Mutational analysis of a nanobody against a mycobacterial DUF732 protein

The target was a DUF732 domain-containing protein from Mycobacterium, and the sequence used may represent one domain of it. The site consisted mainly of one face of a helix and the edge of a nearby strand.

Target sequence: MANVEEHTQGFLVEWYGPQAPTNSIGDVVDRLNNSAASASTDGKQVRLLTAMGVPADDYAFGVFAAESAALVAQVCQDAGDPAQRISSAVGWMRSRDC

Starting nanobody (VHH) sequence: QVQLVESGGGLVQPGGSLRLSCAASGFTISTYKMNWYRQVPGQGLEWVTSIDPDGEITYADSVKGRFTVSRDNPKSTVSLQMNSLKPEDTGVYYCMAWDESPSGTAHWGQGTQVTVSS

Co-folded model of the target and the binder:
């Protein structure tokens, strides 16, 4: 069997402070998806997995699967929402059939 | 050939100043949003500042009041004046150019090391 792994990694993107898009996270998600789609047509592997605003903390975050932090930064900049921090992230995935 | 080259990094004591420069070759920066990012060992890539083609500037809260970005479109350069440097400012500083055109891609520099240490 050929075992082909995608060479993408998880990245946490953060926005914080009074200008964080907590209540407007849906608009940010739309722009990020558009930018990631554009980068993907160029053969670069990047997609947004999830995003969340936390209004009480002036905080929002997104999680990407991507080839690099630089690509994630580029996508966020293209969307008009420069990420204030991008960190390598690890996570777990709840499986229906464990 | 399109290239961005950062310079001006080095070792400086806390409270000191440095001026970084980013020189573009193979293109002019007049229509580009120019950006500084930094990567601190043990932490992720952090946005520092952006300057739009219109000259609109934004800063990360962590550097506001201490750092000043400027652009010189005729010389195809962007500068980052960093004052009141702290150990937390240590990292590799990257210049990045982004345009909105469909044919444009982001251009990244190779980075310049800034070390703030006694």
């Amino acid at each position: 069997m050929a075992n082909v792994e995608e060479h993408t990694q998880g990245f946490l993107v953060e926005w914080y402070g009074p200008q964080a898009p907590t209540n407007s996270i849906g608009d940010v998600v739309d722009r990020l998806n558009n930018s990631a789609a554009s980068a993907s047509t160029d053969g670069k592997q990047v997609r947004l997995l999830t995003a969340m605003g936390v209004p009480a903390d002036d905080y929002a975050f997104g999680v990407f699967a991507a080839e690099s932090a630089a690509l994630v930064a580029q996508v966020c900049q293209d969307a008009g929402d420069p990420a204030q921090r991008i960190s390598s992230a690890v996570g777990w995935m709840r499986s229906r059939d464990c | 050939q399109v290239q961005l080259v950062e310079s001006g990094g080095g070792l400086v004591q806390p409270g000191g100043s440095l001026r970084l420069s980013c020189a573009a070759s193979g293109f002019t920066i007049s229509t580009y949003k120019m950006n500084w990012y930094r990567q601190v060992p043990g932490q992720g890539l952090e946005w520092v500042t952006s300057i739009d083609p219109d000259g609109e500037i934004t800063y990360a809260d962590s550097v506001k009041g201490r750092f000043t970005v400027s652009r010189d479109n005729p010389k195809s350069t962007v500068s980052l004046q960093m004052n009141s440097l702290k150990p937390e400012d240590t990292g590799v500083y990257y210049c990045m150019a982004w345009d909105e055109s469909p044919s444009g891609t982001a251009h990244w520099g190779q980075g310049t090391q800034v070390t703030v240490s006694s």

Residues were numbered sequentially along each chain, not by an antibody scheme. All structures and changes in binding described here were predicted by a computational model rather than observed in an experiment.

In the starting design, binder framework residues Leu45 and Trp47 made backbone hydrogen bonds with target strand residues Ile86 and Gln84, respectively. Binder Tyr37 and Trp108 lay against target Ala73, with Trp108 also covering target Ala70. Further along the helix, the binder's CDR1 and CDR3 loops met target Gln74, Gln77 and Asp78. Each variant was made from and compared with the baseline, the best design up to that point.

1. Binder asparagine 35 was mutated to tyrosine and alanine 106 to arginine. Asn35, in CDR1, had hydrogen-bonded to target Gln77, and Ala106, in CDR3, had rested against target Gln74. The calculation strongly disfavored the variant. No reliable pose was obtained. Either larger side chain may have crowded the helix, but their effects could not be separated.

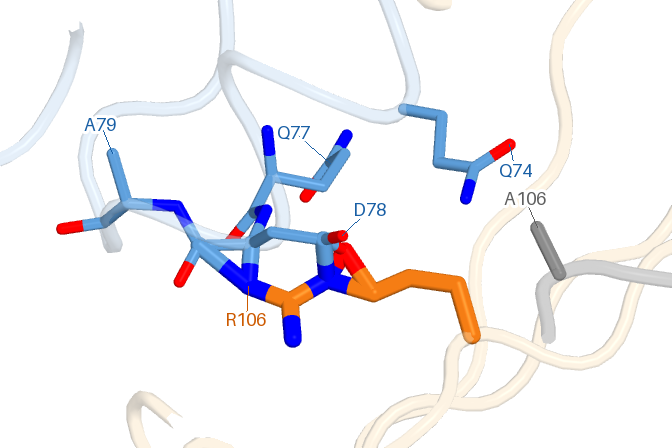
Binder alanine 106 to arginine near target Gln74, Gln77 and Asp78, with the old side chain in gray, the new one in orange and target residues in blue. Dashes in these pictures mark polar contacts in a single prediction; the description keeps to bonds found in a majority of the models.

2. Binder asparagine 35 to serine and alanine 106 to aspartate altered the same contacts, with target Gln77 and Gln74. This pair was also strongly disfavored, and the binder could not be placed with confidence. Serine may have been too short to reach target Gln77, or the new carboxylate may have been repelled by target Asp78.

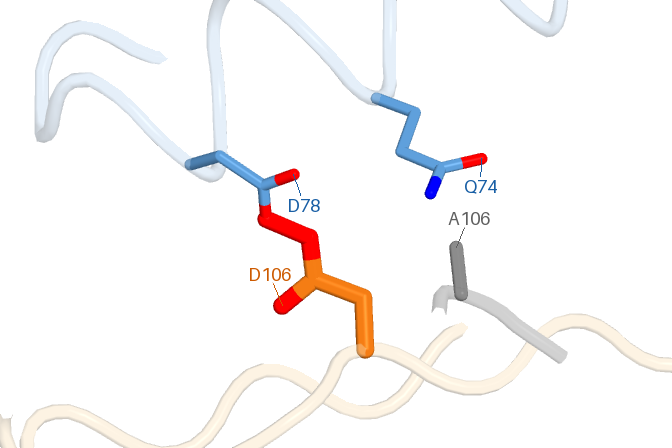
Binder alanine 106 to aspartate, with target Gln74 and Asp78.

3. Binder alanine 106, which touched target Gln74, was mutated to asparagine alone. The variant was disfavored by the calculation, and its pose was uncertain. A change at position 106 was thus enough to do harm, possibly because the space beside the helix could not easily hold an amide.

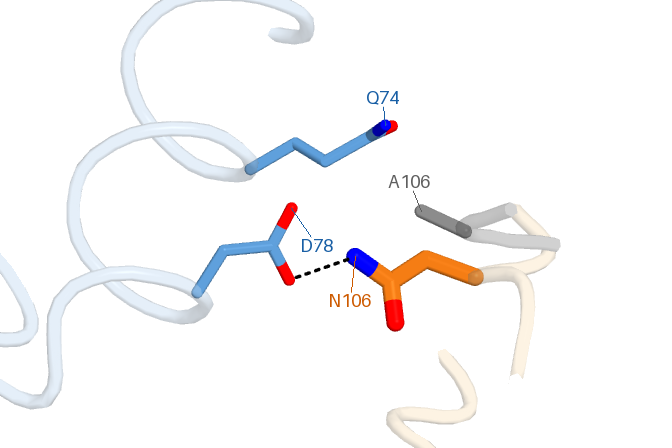
Binder alanine 106 to asparagine, with target Gln74 and Asp78.

4. Binder alanine 106 to glutamine replaced the methyl group against target Gln74 with a longer amide side chain. The calculation disfavored this by a wide margin and yielded no dependable pose. Glutamine resembles asparagine chemically, so the larger penalty suggested a limit on size.

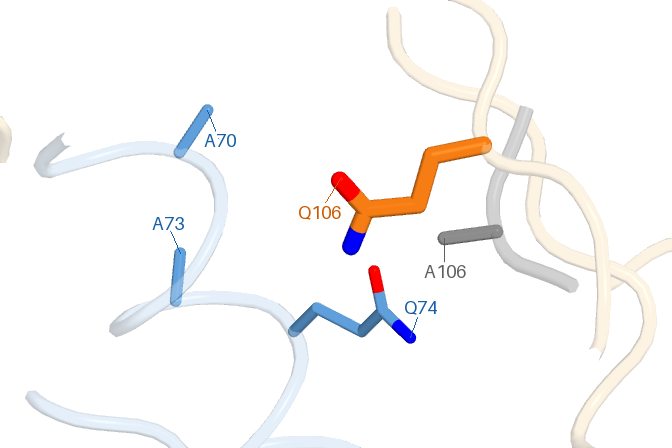
Binder alanine 106 to glutamine, with target Ala70, Ala73 and Gln74.

5. Binder alanine 106 to serine added a hydroxyl group at the contact with target Gln74. The calculation neither favored nor disfavored it, and the starting design remained the baseline. Ser106 kept the contact and formed a hydrogen bond to the same glutamine. It was apparently small enough to fit, although the bond brought no clear advantage in this background.

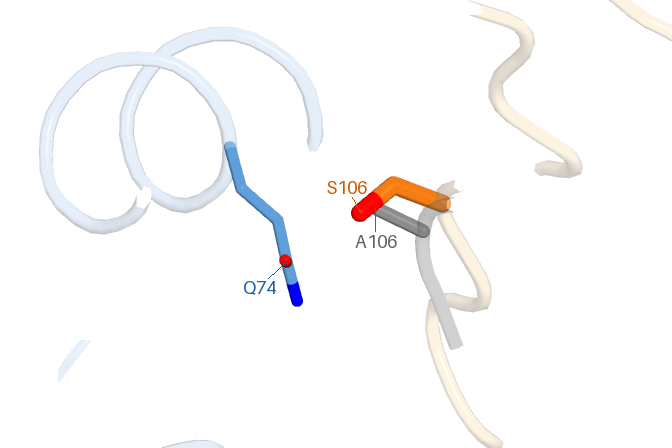
Binder alanine 106 to serine, with target Gln74.

6. Binder asparagine 35 was mutated to proline and serine 50, in CDR2, to glutamate. Asn35 had hydrogen-bonded to target Gln77, which Ser50 only grazed. The combination was disfavored, and its contacts could not be assigned. Proline lacks a backbone amide hydrogen and may have disturbed the binder's strand, though the added charge could also have been responsible.

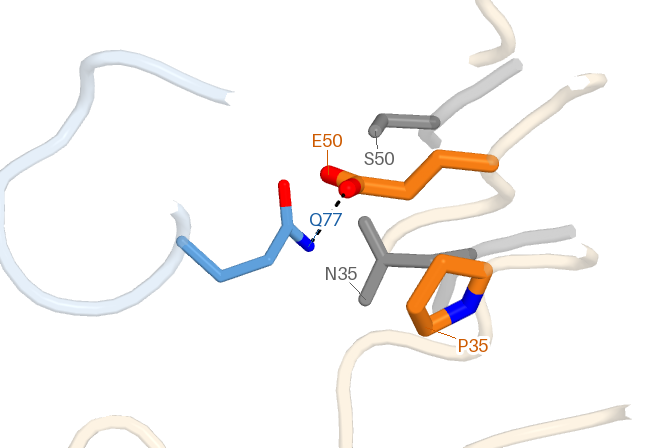
Binder asparagine 35 to proline and serine 50 to glutamate, with target Gln77.

7. Binder asparagine 35 was mutated to isoleucine and proline 102, in CDR3, to arginine. Asn35 had hydrogen-bonded to target Gln77, whereas Pro102 had no persistent target contact. The calculation favored this variant, and it became the baseline. Ile35 lay against target Gln77 without a hydrogen bond, and Arg102 made no lasting contact. Nonpolar packing against the glutamine may have been worth more than the polar bond it replaced, but an indirect effect of Arg102 on the loop could not be excluded.

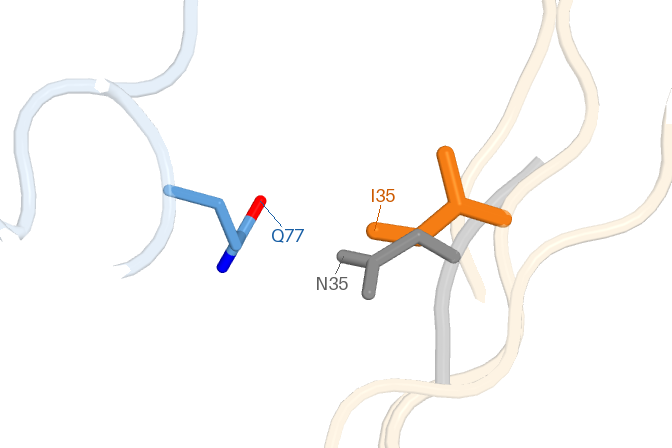
Binder asparagine 35 to isoleucine, with target Gln77.

8. Binder alanine 106, still against target Gln74, was mutated to serine in the design carrying Ile35 and Arg102. The mutation was strongly favored by the calculation and was carried forward. As in variant 5, Ser106 both touched and hydrogen-bonded to target Gln74, so these contacts alone did not explain the different outcome. The intervening mutations may have positioned CDR3 to make better use of the hydroxyl.

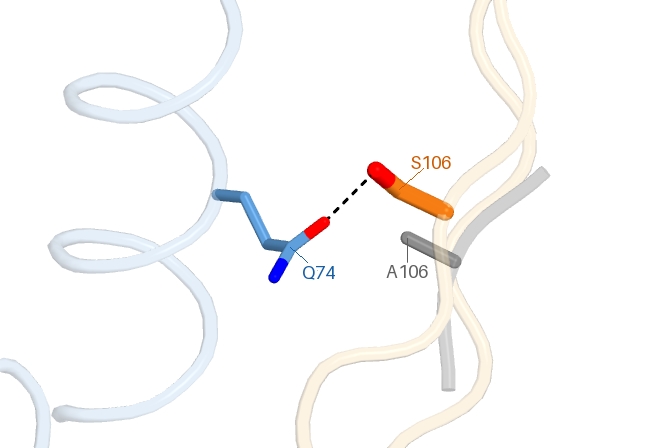
Binder alanine 106 to serine, beside target Gln74.

9. Binder isoleucine 35 was mutated to serine and serine 106 to isoleucine. Ile35 had leaned on target Gln77, and Ser106 had hydrogen-bonded to target Gln74. The exchange was heavily disfavored and gave no reliable pose. It probably removed useful nonpolar surface at one position while adding unwanted bulk at the other.

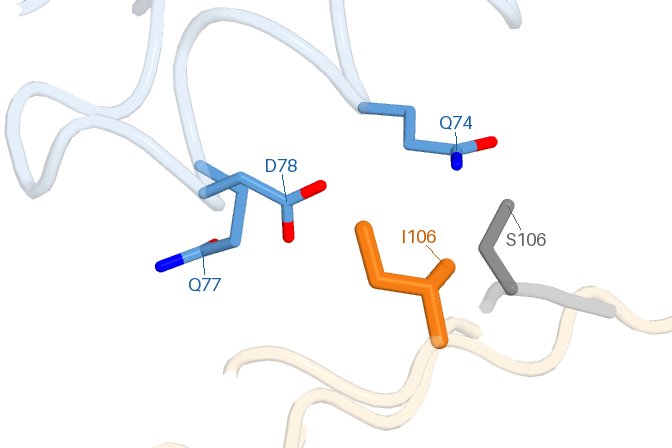
Binder serine 106 to isoleucine, with target Gln74, Gln77 and Asp78.

10. Binder tryptophan 98, in CDR3, was mutated to leucine and serine 106 to alanine. Trp98 had covered target Gln77 and Asp78 and hydrogen-bonded to the latter, while Ser106 had bonded to target Gln74. The calculation strongly disfavored the variant. Both new side chains kept the packing contacts but lost the hydrogen bonds. Binder Tyr37 gained contact with target Ala73 and a hydrogen bond to target Gln77, which evidently did not compensate. Because Ala106 reversed the large gain of variant 8, the cost of Leu98 itself was unclear.

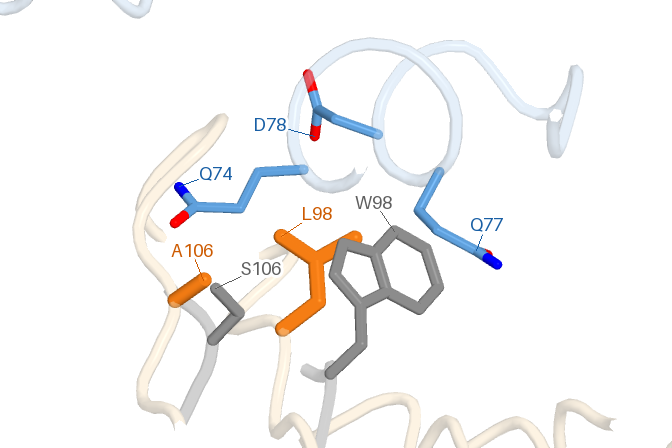
Binder tryptophan 98 to leucine and serine 106 to alanine, with target Gln74, Gln77 and Asp78.

11. Binder isoleucine 35 was mutated to asparagine and threonine 105, in CDR3, to valine. Ile35 had rested on target Gln77, and Thr105 had only brushed target Gln74. The result was strongly disfavored by the calculation. Asn35 recovered its hydrogen bond to target Gln77, and Val105 had no stable target contact. Together with variant 7, this suggested that isoleucine suited position 35 better than asparagine, although neither variant isolated the change.

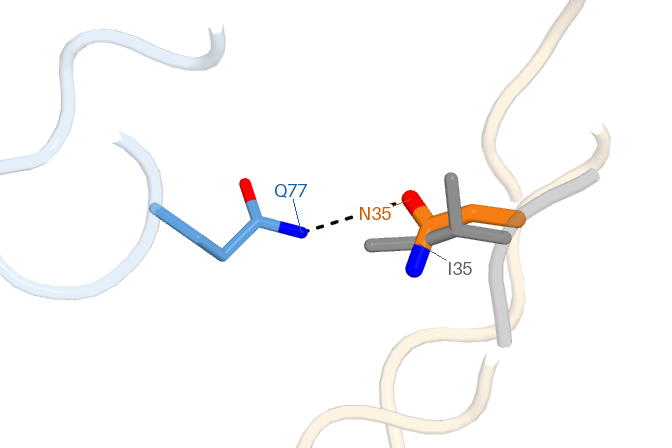
Binder isoleucine 35 to asparagine, with target Gln77.

12. Binder tryptophan 98 to serine was combined with threonine 105 to tyrosine. Trp98 had spanned target Gln77 and Asp78, and Thr105 had lain at the edge of target Gln74. The calculation disfavored the pair by a large margin, with no trustworthy pose. Loss of the broad indole ring was a plausible cause, though the bulk of tyrosine may have contributed.

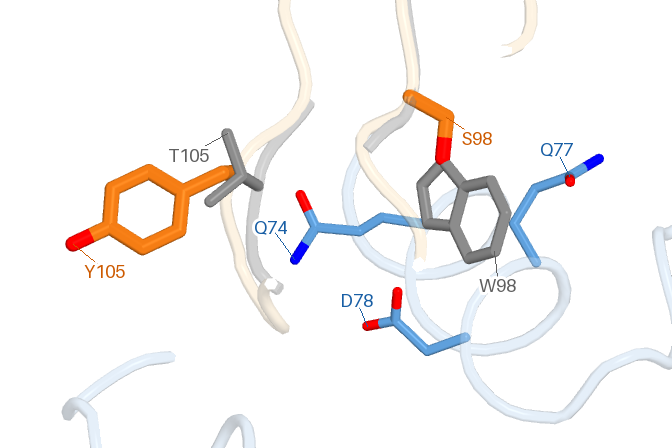
Binder tryptophan 98 to serine and threonine 105 to tyrosine, laid onto the earlier design's pose, with target Gln74, Gln77 and Asp78.

13. Binder proline 53, in CDR2, was mutated to serine and threonine 105 to arginine. Pro53 had no consistent target contact, and Thr105 had grazed target Gln74. The variant was favored by the calculation, and both mutations entered the baseline. The new residues engaged the target no more than the old ones had, and a backbone hydrogen bond from binder Gly104 to target Lys44 was lost. The contacts did not explain the gain.

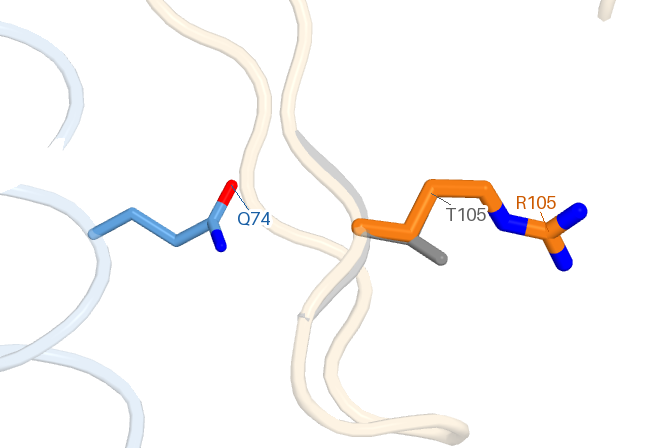
Binder threonine 105 to arginine, with target Gln74.

14. Binder glycine 104, in CDR3, was mutated to asparagine and serine 106 to arginine. The Gly104 backbone had hydrogen-bonded to target Gln74 and Asp78, and Ser106 to target Gln74. The calculation strongly disfavored the variant and left its pose unresolved. This agreed with the earlier signs that position 106 had little room for a large side chain.

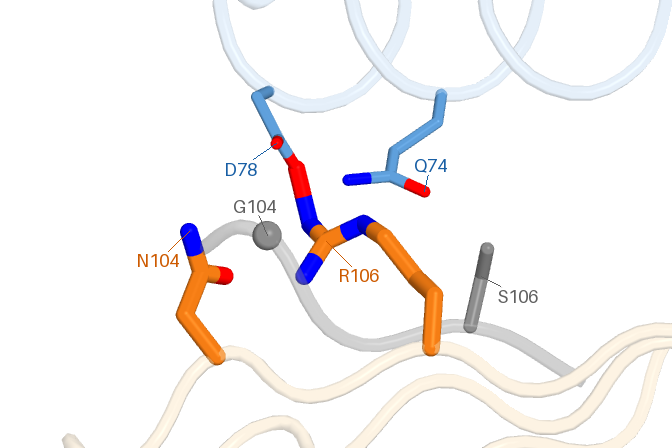
Binder glycine 104 to asparagine and serine 106 to arginine, with target Gln74 and Asp78.

15. Binder isoleucine 35 was mutated to leucine and serine 103, in CDR3, to tyrosine. These residues had lain against target Gln77 and Asp78, respectively. The pair was heavily disfavored, and no reliable complex emerged. Tyrosine may have been too large for the space near target Asp78, or the different branching of leucine may have spoiled the fit at position 35.

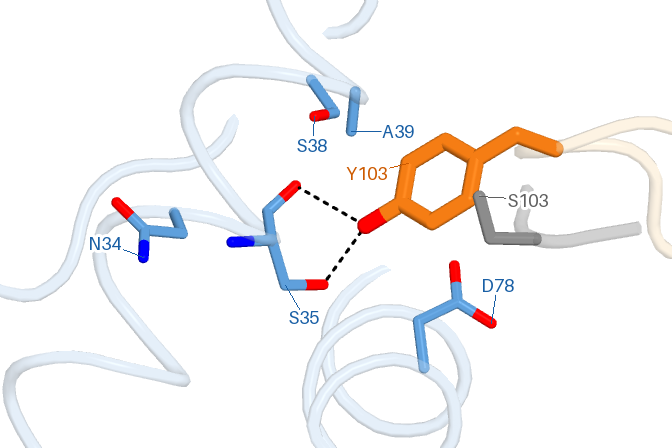
Binder serine 103 to tyrosine, with target Asn34, Ser35, Ser38, Ala39 and Asp78.

16. Binder serine 103 was mutated to alanine and glycine 104 to asparagine. Ser103 had touched target Asp78, and the Gly104 backbone had bonded to target Gln74 and Asp78. The calculation showed no clear preference, so the baseline was retained. Ala103 only brushed target Asp78. Asn104 kept the backbone bond to that aspartate, hydrogen-bonded to target Ser38 and touched target Ala39, while the backbone bond to target Gln74 now came from binder Ser106. Gains and losses may have balanced. The tolerance of Asn104 here pointed to Arg106 as the likelier problem in variant 14.

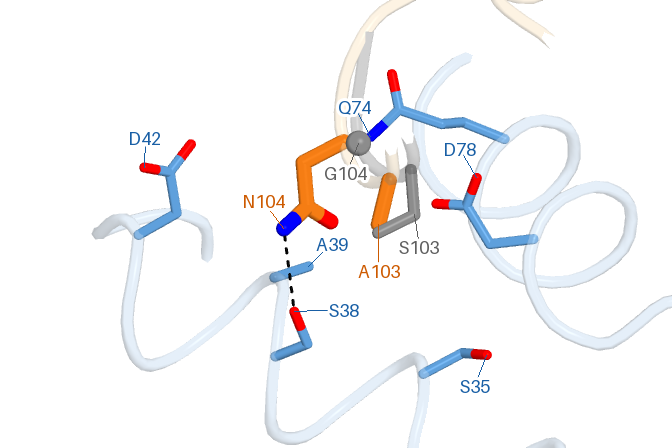
Binder serine 103 to alanine and glycine 104 to asparagine, with target Ser38, Ala39, Gln74 and Asp78.

17. Binder glycine 104 to arginine was paired with serine 106 to aspartate. Both old residues had hydrogen-bonded to target Gln74, and Gly104 also to target Asp78. The variant was strongly disfavored by the calculation and could not be confidently positioned. As in variant 2, aspartate may have been too large or too close to the negative charge of target Asp78. The contribution of Arg104 was unknown.

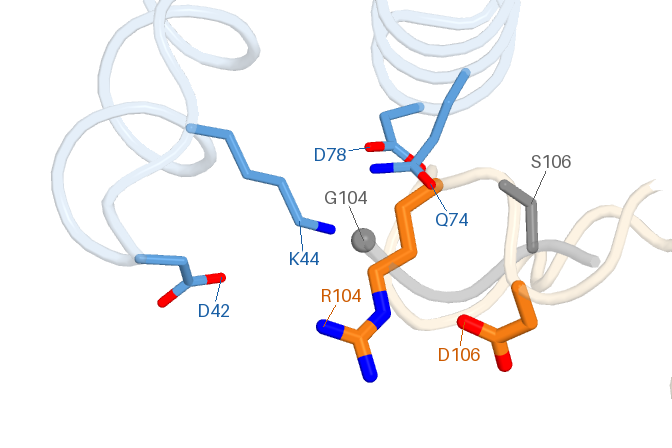
Binder glycine 104 to arginine and serine 106 to aspartate, laid onto the earlier design's pose, with target Asp42, Lys44, Gln74 and Asp78.

18. Binder tryptophan 98 was mutated to glycine and arginine 105 to histidine. Trp98 had covered target Gln77 and Asp78 and bonded to the aspartate, while Arg105 had made marginal contact with target Gln74. The calculation strongly disfavored the pair. Gly98 scarcely reached target Gln77, and His105 only grazed target Asp78. Hydrogen bonds from binder Lys33 to target Gln77 and from binder Ser106 to target Gln74 were lost. Ser106 bonded to target Asp78 instead, and binder Met96 gained contact with target Gln77. These shifts suggested that the tryptophan also held its neighbors in register, although it was never mutated alone.

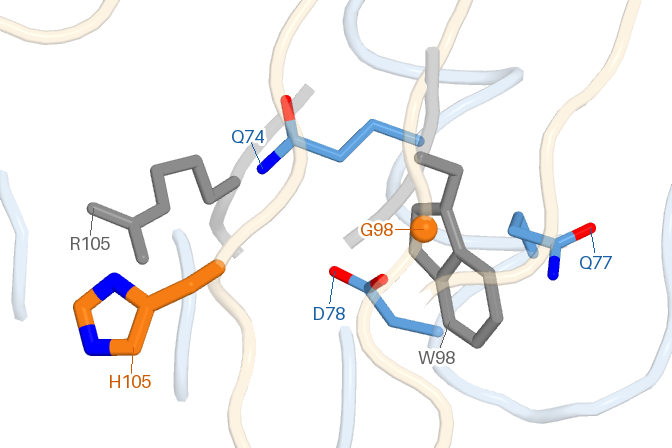
Binder tryptophan 98 to glycine and arginine 105 to histidine, with target Gln74, Gln77 and Asp78.

19. Binder serine 103, which rested against target Asp78, was mutated to arginine. The mutation was disfavored by the calculation. Despite its opposite charge, Arg103 made only glancing contact with the aspartate, while binder Tyr37 gained contact with target Ala73. A compact residue probably fitted this position better, in keeping with the tyrosine and alanine variants.

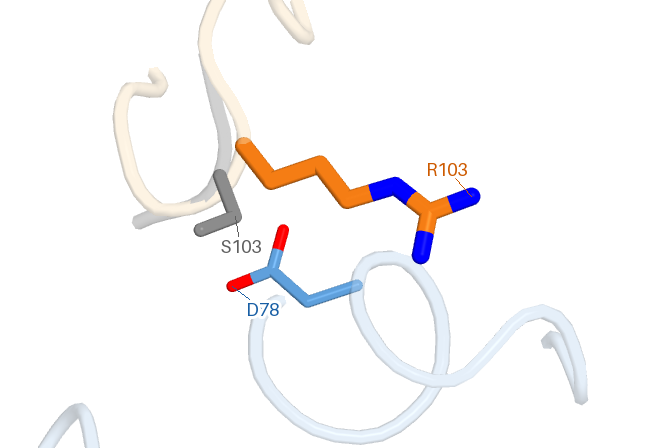
Binder serine 103 to arginine, with target Asp78.

The best design overall was variant 13, which the calculation strongly favored over the starting nanobody and whose interface was predicted with confidence. It carried asparagine 35 to isoleucine, proline 53 to serine, proline 102 to arginine, threonine 105 to arginine and alanine 106 to serine.

Final nanobody sequence: QVQLVESGGGLVQPGGSLRLSCAASGFTISTYKMIWYRQVPGQGLEWVTSIDSDGEITYADSVKGRFTVSRDNPKSTVSLQMNSLKPEDTGVYYCMAWDESRSGRSHWGQGTQVTVSS

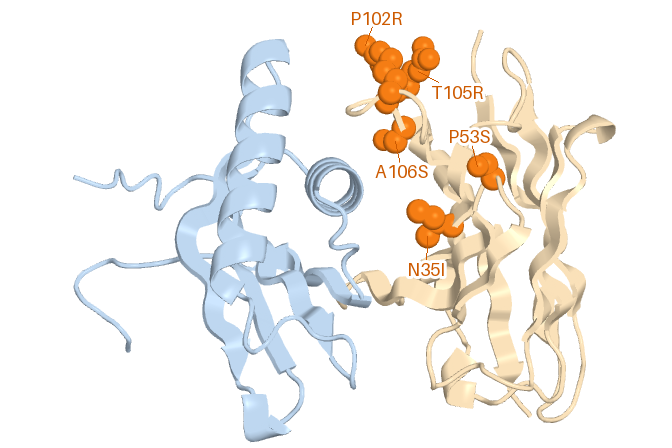
The whole final complex, with the target in pale blue, the binder in pale orange and the side chains that differ from the start as orange spheres.

Taken together, the predictions favored a binder that paired with the target strand and fitted closely around target Gln74, Gln77 and Asp78 on the helix. Binder Leu45 and Trp47 supplied the backbone pairing, and binder Trp108 covered target Ala70 and Ala73. Binder Lys33 hydrogen-bonded to target Gln77, and binder Met96 lay against target Gln74. None of these binder positions was varied.

Among the varied positions, the predictions favored isoleucine at 35 against target Gln77, and tryptophan at 98, whose ring spanned target Gln77 and Asp78 and hydrogen-bonded to the latter. They favored small residues where CDR3 approached the helix: serine at 103 beside target Asp78 and, once Ile35 and Arg102 were present, serine at 106 bonded to target Gln74. Gly104 contributed through its backbone, and asparagine was tolerated there alongside Ala103. Binder Ser53, Arg102 and Arg105 were retained without an evident role at the interface. The predictions argued against anything larger than serine at 106, long or bulky side chains at 103, and replacement of Trp98 or Ile35, although the evidence for those last two came only from paired mutations.